Substitutions in a minibinder against a Claviceps DUF7770 domain

Target, a DUF7770 domain-containing protein from Claviceps: MDQNWVQKKFKEHDLQMTVNRIHVCVCRDGANADLEDQAFPPLNHWVIFLEIAHDHSVRMNMTPGGGPEGLQGELEISTKKYMFTDQTIHRLVFPTRGQPKVEDIVKLINANGLQKYDFCSEWEGCRFWVYTFISHLKRVGVIESGSAARTNQSIPYYYLNSLERIHRGARKGTFRTT

Starting binder: GRLTPEQRAYYLRKLREIRGRNPEVAKYMDALENFDLTPEQYDDLEKIAQDKEDRGNDDLGDLMDFVRRRGR

Here is the predicted structure of the unmutated complex.
Amino acid sequence: MDQNWVQKKFKEHDLQMTVNRIHVCVCRDGANADLEDQAFPPLNHWVIFLEIAHDHSVRMNMTPGGGPEGLQGELEISTKKYMFTDQTIHRLVFPTRGQPKVEDIVKLINANGLQKYDFCSEWEGCRFWVYTFISHLKRVGVIESGSAARTNQSIPYYYLNSLERIHRGARKGTFRTT
Amino acid sequence: GRLTPEQRAYYLRKLREIRGRNPEVAKYMDALENFDLTPEQYDDLEKIAQDKEDRGNDDLGDLMDFVRRRGR
């Protein structure tokens, strides 16, 4: 893992664990979100949990914060003693194929440069990152062929709860070549 | 480094979201907004963050990671 990765309480033994399901989690916005704020519209954060056992997961979390302007993405990897965060209000679940290990997912990210990501100036981009990640997994056959399409259908929305959503569009970050 | 106006707006939004989901953070808001936590307040928040992570809530821990990076 290069300088674009951040390890947070990550147990390196988990690299050898088989990933059973991939959870794409859309996290609840704050209770005071102002739906009419045009300068800073409310956003959900999107995050990945790799389920490796009952109540045991590896979280992959692309967030801004790196570099002089704080727009360089930091791909955080961490070990969790739960399958996914309790902040989740909408979830896409993709059973894996071929018994991939966490290590295989990390290698796929590194081989395709997915950790080299910059957020747009509005600090948005996590949804596009998640879609791109799912698309790579689908392309190599780790998850079902419909997974990328289902993810793409969901990323333009701001979720109020598990059933209600508002079309907001999705701004995209940029993958670096170097 | 210093936050741009856009970065500060994002940070304050995230901070208000965390307060809304974690009422016990309310008394640390001024220090968090100004990156002016005392060591004791830092330790308090890290303990709260760990307790919440043990129950499946990782949002305060994520905030504390950002504060460490930008306030140092």

Every structure and every effect on binding described here comes from computation, not from experiment.

1. The first candidate combines R13G, Q50M, R55L and R69N. On the target, Arg13 (helix 1) engages Asp37 and Phe40, Gln50 and Arg55 (helix 3) hydrogen-bond to Lys9 and graze Asp86 respectively, and Arg69 (helix 4) pairs with Glu74. Once these are introduced, the predicted interaction weakens sharply. No reliable complex emerges, perhaps because so many polar links go at once.

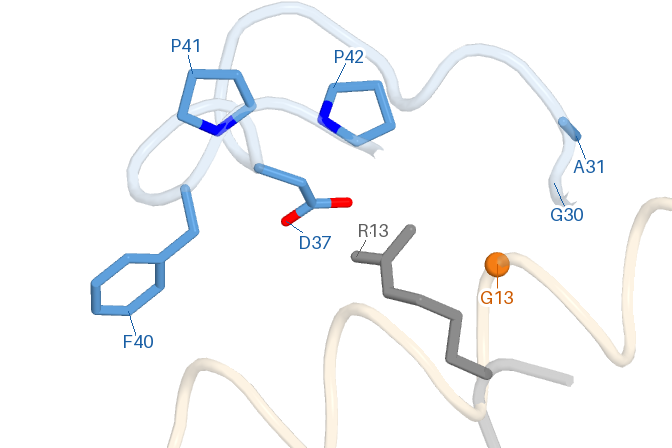
R13G near the target's Asp37 and Phe40, with the old side chain gray, the new residue orange and target residues blue. Throughout, dashed lines are the polar contacts of just the one model drawn; some don't hold up in repeat predictions, and the text doesn't count them.

2. E6S replaces a helix 1 glutamate that only brushes the target's Phe40. According to the prediction, it makes the binder far better at holding the target. Ser6 hydrogen-bonds to the target's Trp123, while binder Arg13 gives up the target's Asp37 and reaches Leu43. A small polar side chain probably lets this helix settle more comfortably. This becomes the parent, the design that later substitutions build on.

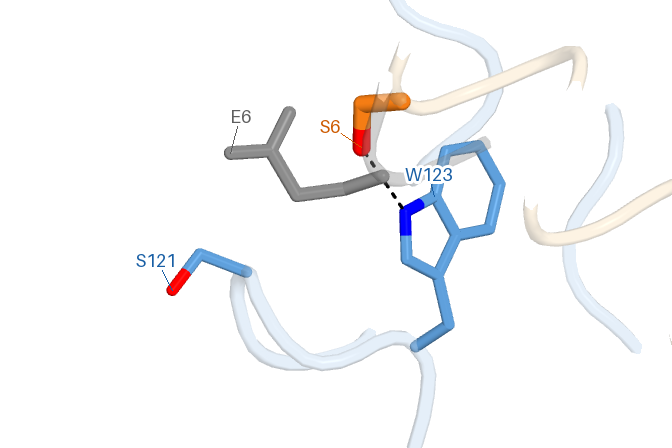
E6S beside the target's Ser121 and Trp123.

3. Next come R13L, E17L, E53S and N57L. On the target, Arg13 now pairs with Asp29 and touches Ala31, Phe40, Pro41 and Leu43; Glu17 (helix 1) lies against Gly30 and Ala31; Glu53 (helix 3) engages Lys80 and Tyr82; and the loop residue Asn57 rests on Gln87. With these, the binder may well bind much less avidly. Leu17 keeps its predecessor's contacts, but Leu13 retains only Phe40, and Ser53 and Leu57 hardly reach the target. The lost salt bridges are plausible culprits.

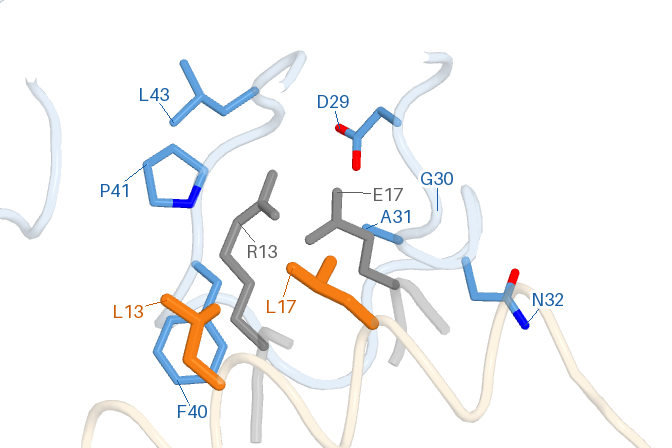
R13L and E17L near the target's Asp29, Ala31 and Phe40.

4. L12R changes a helix 1 leucine that skims the target's Phe40. Once it is introduced, the modelled interaction weakens. Arg12 finds no lasting partner, and binder Ser6 and Gln7 lose their hydrogen bonds to the target's Trp123 and Glu69, suggesting an indirect effect on how the helix sits.

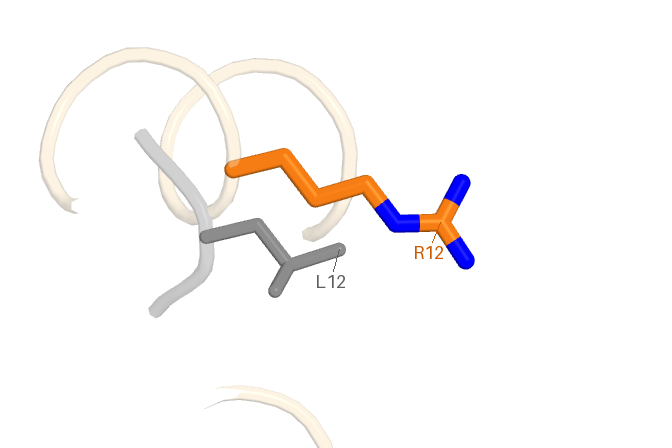
L12R, with no target residue close enough to draw.

5. This candidate carries R13K, E17D, G56L and D65R. Arg13 and Glu17 sit by the target's Asp29–Ala31 loop, the backbone of loop residue Gly56 hydrogen-bonds to its Thr85 and Asp86, and Asp65 (helix 4) pairs with its Lys8. According to the prediction, the binder becomes far worse at holding the target. It shifts position, and Arg65 pairs with the target's Glu74 and Glu76. That apparently cannot compensate for Lys13 missing Asp29, Asp17 bringing a like charge near it, and Leu56 losing the backbone bonds.

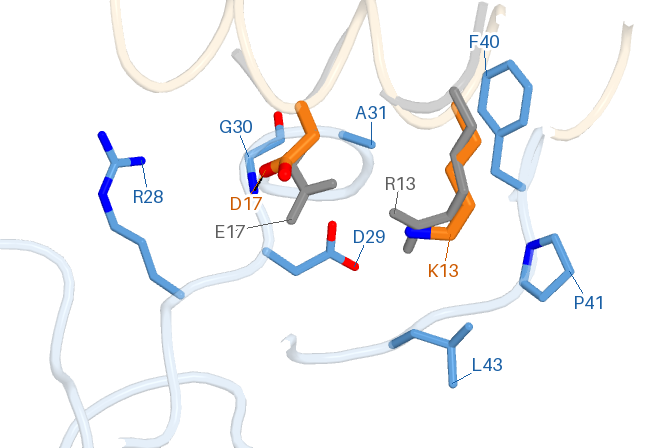
R13K and E17D near the target's Asp29, Phe40 and Leu43.

6. Here the substitutions are E17F, G20W, R55K and N57L. Glu17 touches the target's Gly30 and Ala31, Gly20 (helix 1) grazes the same loop, and Arg55 and Asn57 lie by its Asp86 and Gln87. The binder may well bind much as before, and the parent stays. In a shifted pose, Phe17 covers the target's Arg28 through Ala31, Trp20 finds no partner, and Lys55 and Leu57 keep the old contacts. Gains may offset losses, which include the bond from binder Ser6 to the target's Trp123.

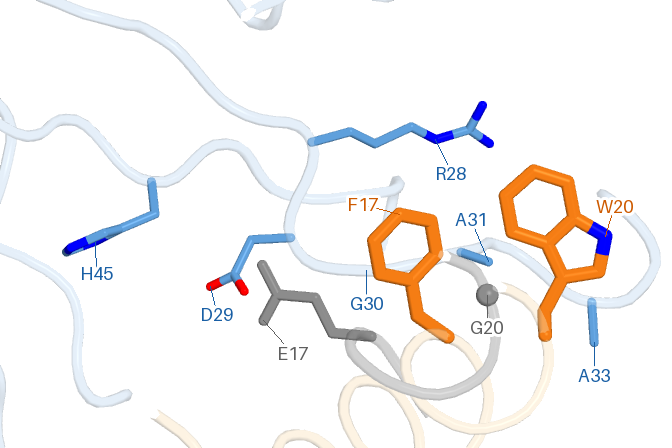
E17F and G20W by the target's loop around Arg28–Ala31.

7. G71A alters a loop glycine near the binder's C terminus with no lasting target contact. Once it is introduced, the computed interaction weakens. Ala71 has no partner either, though distant binder Arg13 and Arg21 slip off the target's Leu43 and Gly30. The contacts offer no clear explanation.

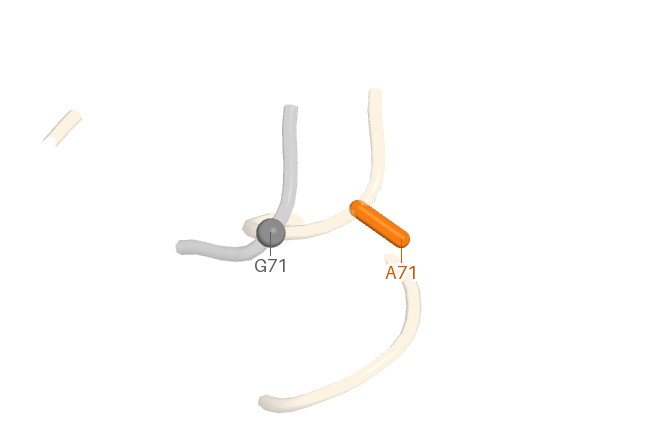
G71A, with no target residue within drawing range.

8. D62L replaces a helix 4 aspartate that pairs with the target's Arg59 while lying near its like-charged Glu76. According to the prediction, this makes the binder far worse at holding the target. Leu62 only skirts the target's Lys8, Arg59, Asn61 and Glu76. The salt bridge seems worth more than any relief from repulsion, and leucine is a poor match for so polar a surface.

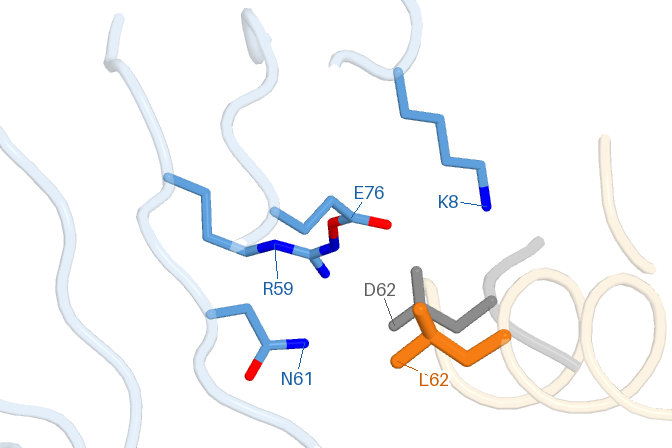
D62L among the target's Lys8, Arg59, Asn61 and Glu76.

9. Q7T, Y10S, R55K and D62Q arrive together. In helix 1, Gln7 touches the target's Glu69 and Trp123, and Tyr10 its Pro64 and Trp123; Arg55 grazes its Asp86, and Asp62 pairs with its Arg59. The binder may well bind far less avidly, as no dependable arrangement is found. Shrinking the side chains around Trp123 while neutralizing position 62 could undermine both helices' grip.

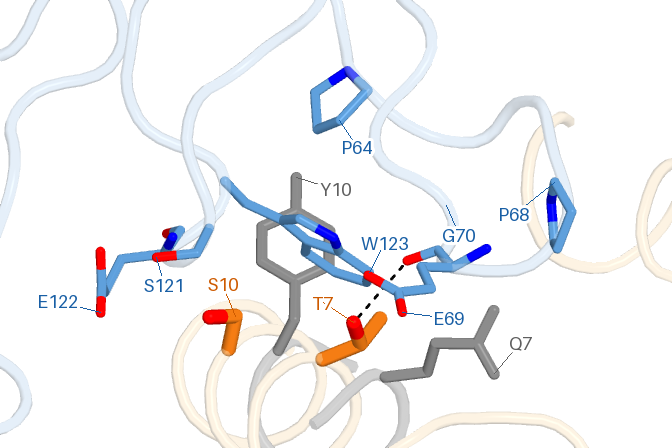
Q7T and Y10S near the target's Pro64, Glu69 and Trp123.

10. This set is L12R, E17R, K47R and V67L. Leu12 skims the target's Phe40 and Glu17 lies against its Gly30 and Ala31, while Lys47 (helix 3) and Val67 (helix 4) make no sustained target contact. Once these are introduced, the predicted interaction strengthens. Only Arg17 engages the target, pairing with Asp29 and touching Ala31. That charge match is a likely contributor, but it is not tested separately, and L12R alone was unfavorable. All four substitutions pass into the new parent.

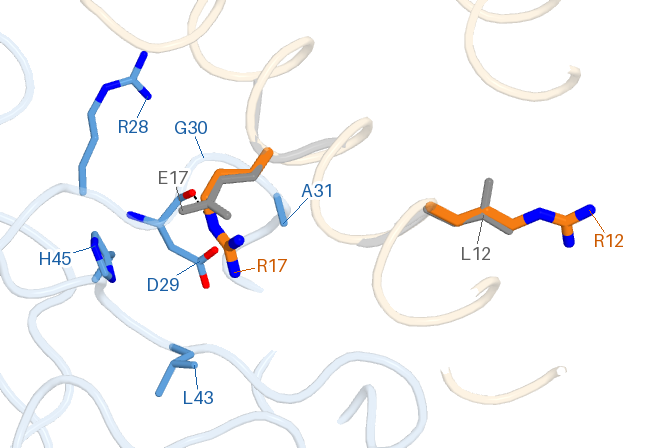
E17R and L12R, shown with the target's Asp29, Gly30 and Ala31.

11. R70K changes a helix 4 arginine that pairs with the target's Glu74, rests against its Gly65 and hydrogen-bonds to that glycine's backbone. According to the prediction, the binder is no better or worse at holding the target. Lys70 keeps the salt bridge and hydrogen bond, so either long cation seems adequate. The parent retains arginine.

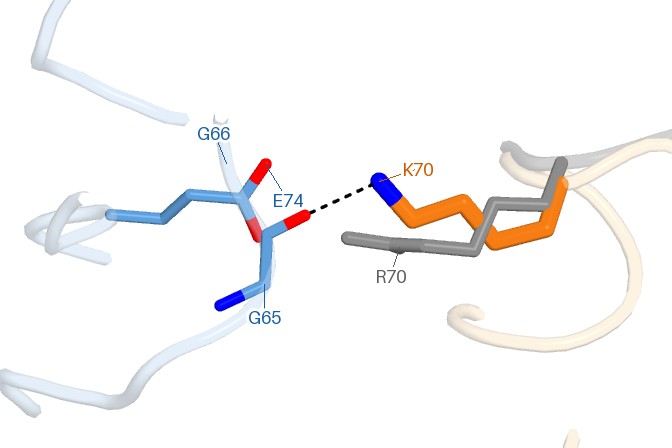
R70K beside the target's Gly65 and Glu74.

12. Y10R replaces the tyrosine lying against the target's Pro64 and Trp123. With it, the binder may well bind much less avidly. Arg10 hydrogen-bonds to the backbone of the target's Glu122 instead, the pose moves, and binder Ser6, Gln7 and Arg13 lose contacts. The long cation appears to fit poorly here and dislodge helix 1.

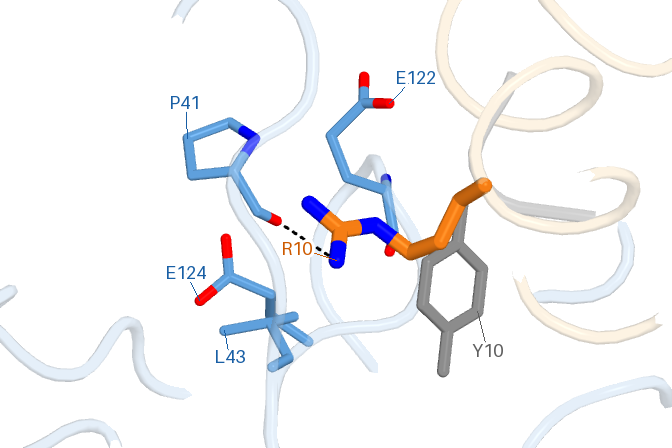
Y10R near the target's Leu43 and Glu122, with the old binder laid onto the new pose.

13. Y10E puts an acid in place of the same tyrosine, by the target's Pro64 and Trp123. Once it is introduced, the modelled interaction persists about unaltered, and the parent stays. Glu10 still touches Pro64, while binder Thr4 and Ser6 bond to the target's Glu69 backbone, replacing bonds lost by Ser6 and Gln7. The ring thus seems dispensable when the helix can find other support.

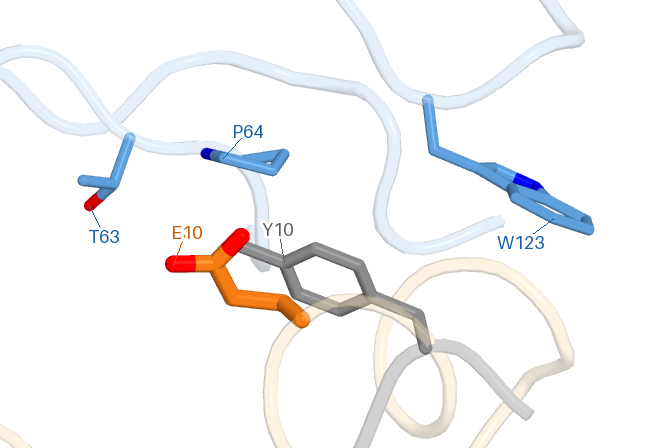
Y10E beside the target's Pro64 and Trp123.

14. N57Y enlarges the loop residue resting on the target's Gln87. According to the prediction, it makes the binder worse at holding the target. Tyr57 lies against the target's Asp86 instead, and neighboring binder Asp58 loses its salt bridge to the target's Lys80. The ring may be too bulky for this turn.

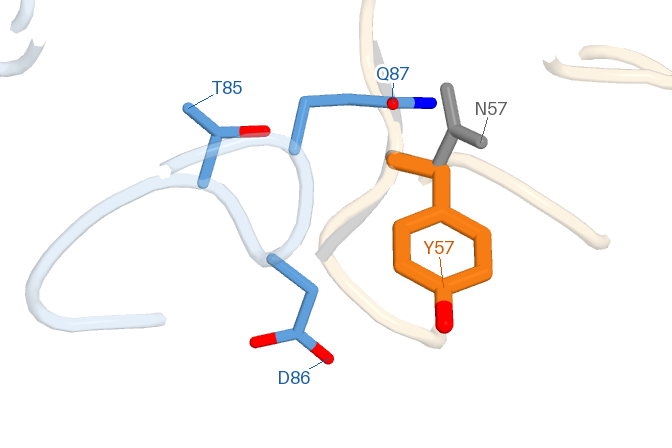
N57Y near the target's Thr85, Asp86 and Gln87.

15. R17K changes the arginine that pairs with the target's Asp29 and touches its Ala31. The binder may well bind just as before. Lys17 preserves the salt bridge and hydrogen-bonds to the target's Leu43 backbone, suggesting that either positive side chain serves. Arginine stays in the parent.

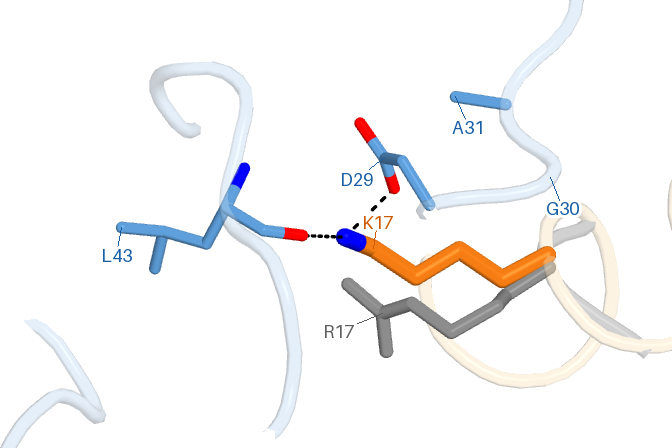
R17K between the target's Asp29 and Leu43.

16. This candidate combines Y10R, E53R, D58R and D65R. On the target, Tyr10 touches Pro64 and Trp123, Glu53 pairs with Lys80, Asp58 (helix 4) with Arg59 and Lys80, and Asp65 with Lys8. Once these are introduced, the predicted interaction weakens drastically, leaving no trustworthy pose. Arginines facing a basic surface should be repelled, although Y10R was already very costly alone.

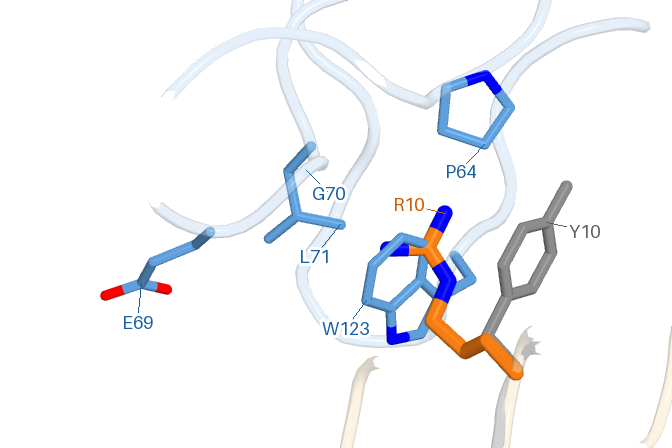
Y10R near the target's Pro64 and Trp123, with the variant laid onto the earlier design's pose.

17. R17M, D62I, D65H and R70M each replace a salt-bridging residue: on the target, Arg17 pairs with Asp29, Asp62 with Lys8 and Arg59, Asp65 with Lys8, and Arg70 with Glu74. According to the prediction, the binder becomes far worse at holding the target. Met17 touches the target's Asp29, Ile62 grazes its His45 and Asn61, His65 hydrogen-bonds to its Glu74, and Met70 rests on its Gly70. These contacts probably cannot replace the lost charge pairs.

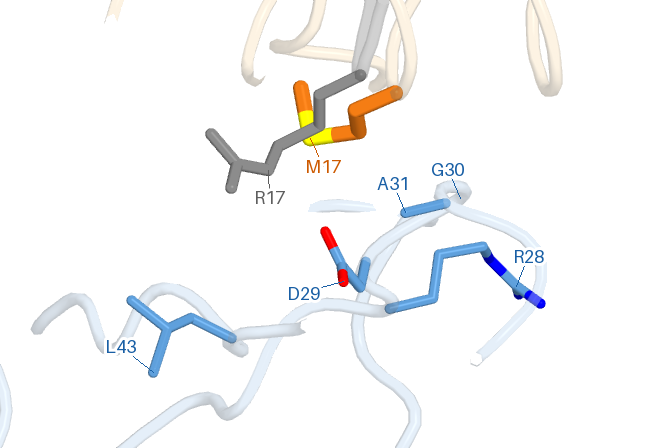
R17M near the target's Asp29 and Ala31.

The best design overall is candidate 10, carrying E6S, L12R, E17R, K47R and V67L. It is predicted to bind far better than the start, with a confidently modelled interface.

Final binder: GRLTPSQRAYYRRKLRRIRGRNPEVAKYMDALENFDLTPEQYDDLERIAQDKEDRGNDDLGDLMDFLRRRGR

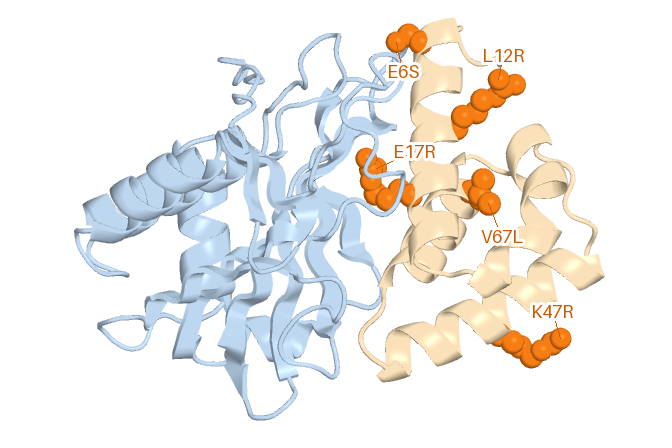
The final complex, with the target pale blue, the binder pale orange and side chains that differ from the start as orange spheres.

For this target, the predictions favor matched charges. Acids at binder positions 53, 58, 62 and 65 face the target's Lys8, Arg59 and Lys80, with the most direct evidence for Asp62. Arginine or lysine suits position 17, opposite the target's Asp29, and position 70, which joins binder Arg69 at the target's Glu74.

Around the target's Trp123, they favor a small polar serine at position 6, alongside binder Gln7 and either tyrosine or glutamate at position 10. Binder Arg13, against the target's Phe40, and Gly56, bonded to its Thr85 and Asp86, look worth keeping, though neither is changed alone.

They disfavor leucine at 62, arginine at 10, tyrosine at 57 and wholesale removal or reversal of the paired charges. Even positions with little or no target contact, such as 12 and 71, can carry a predicted cost when changed alone.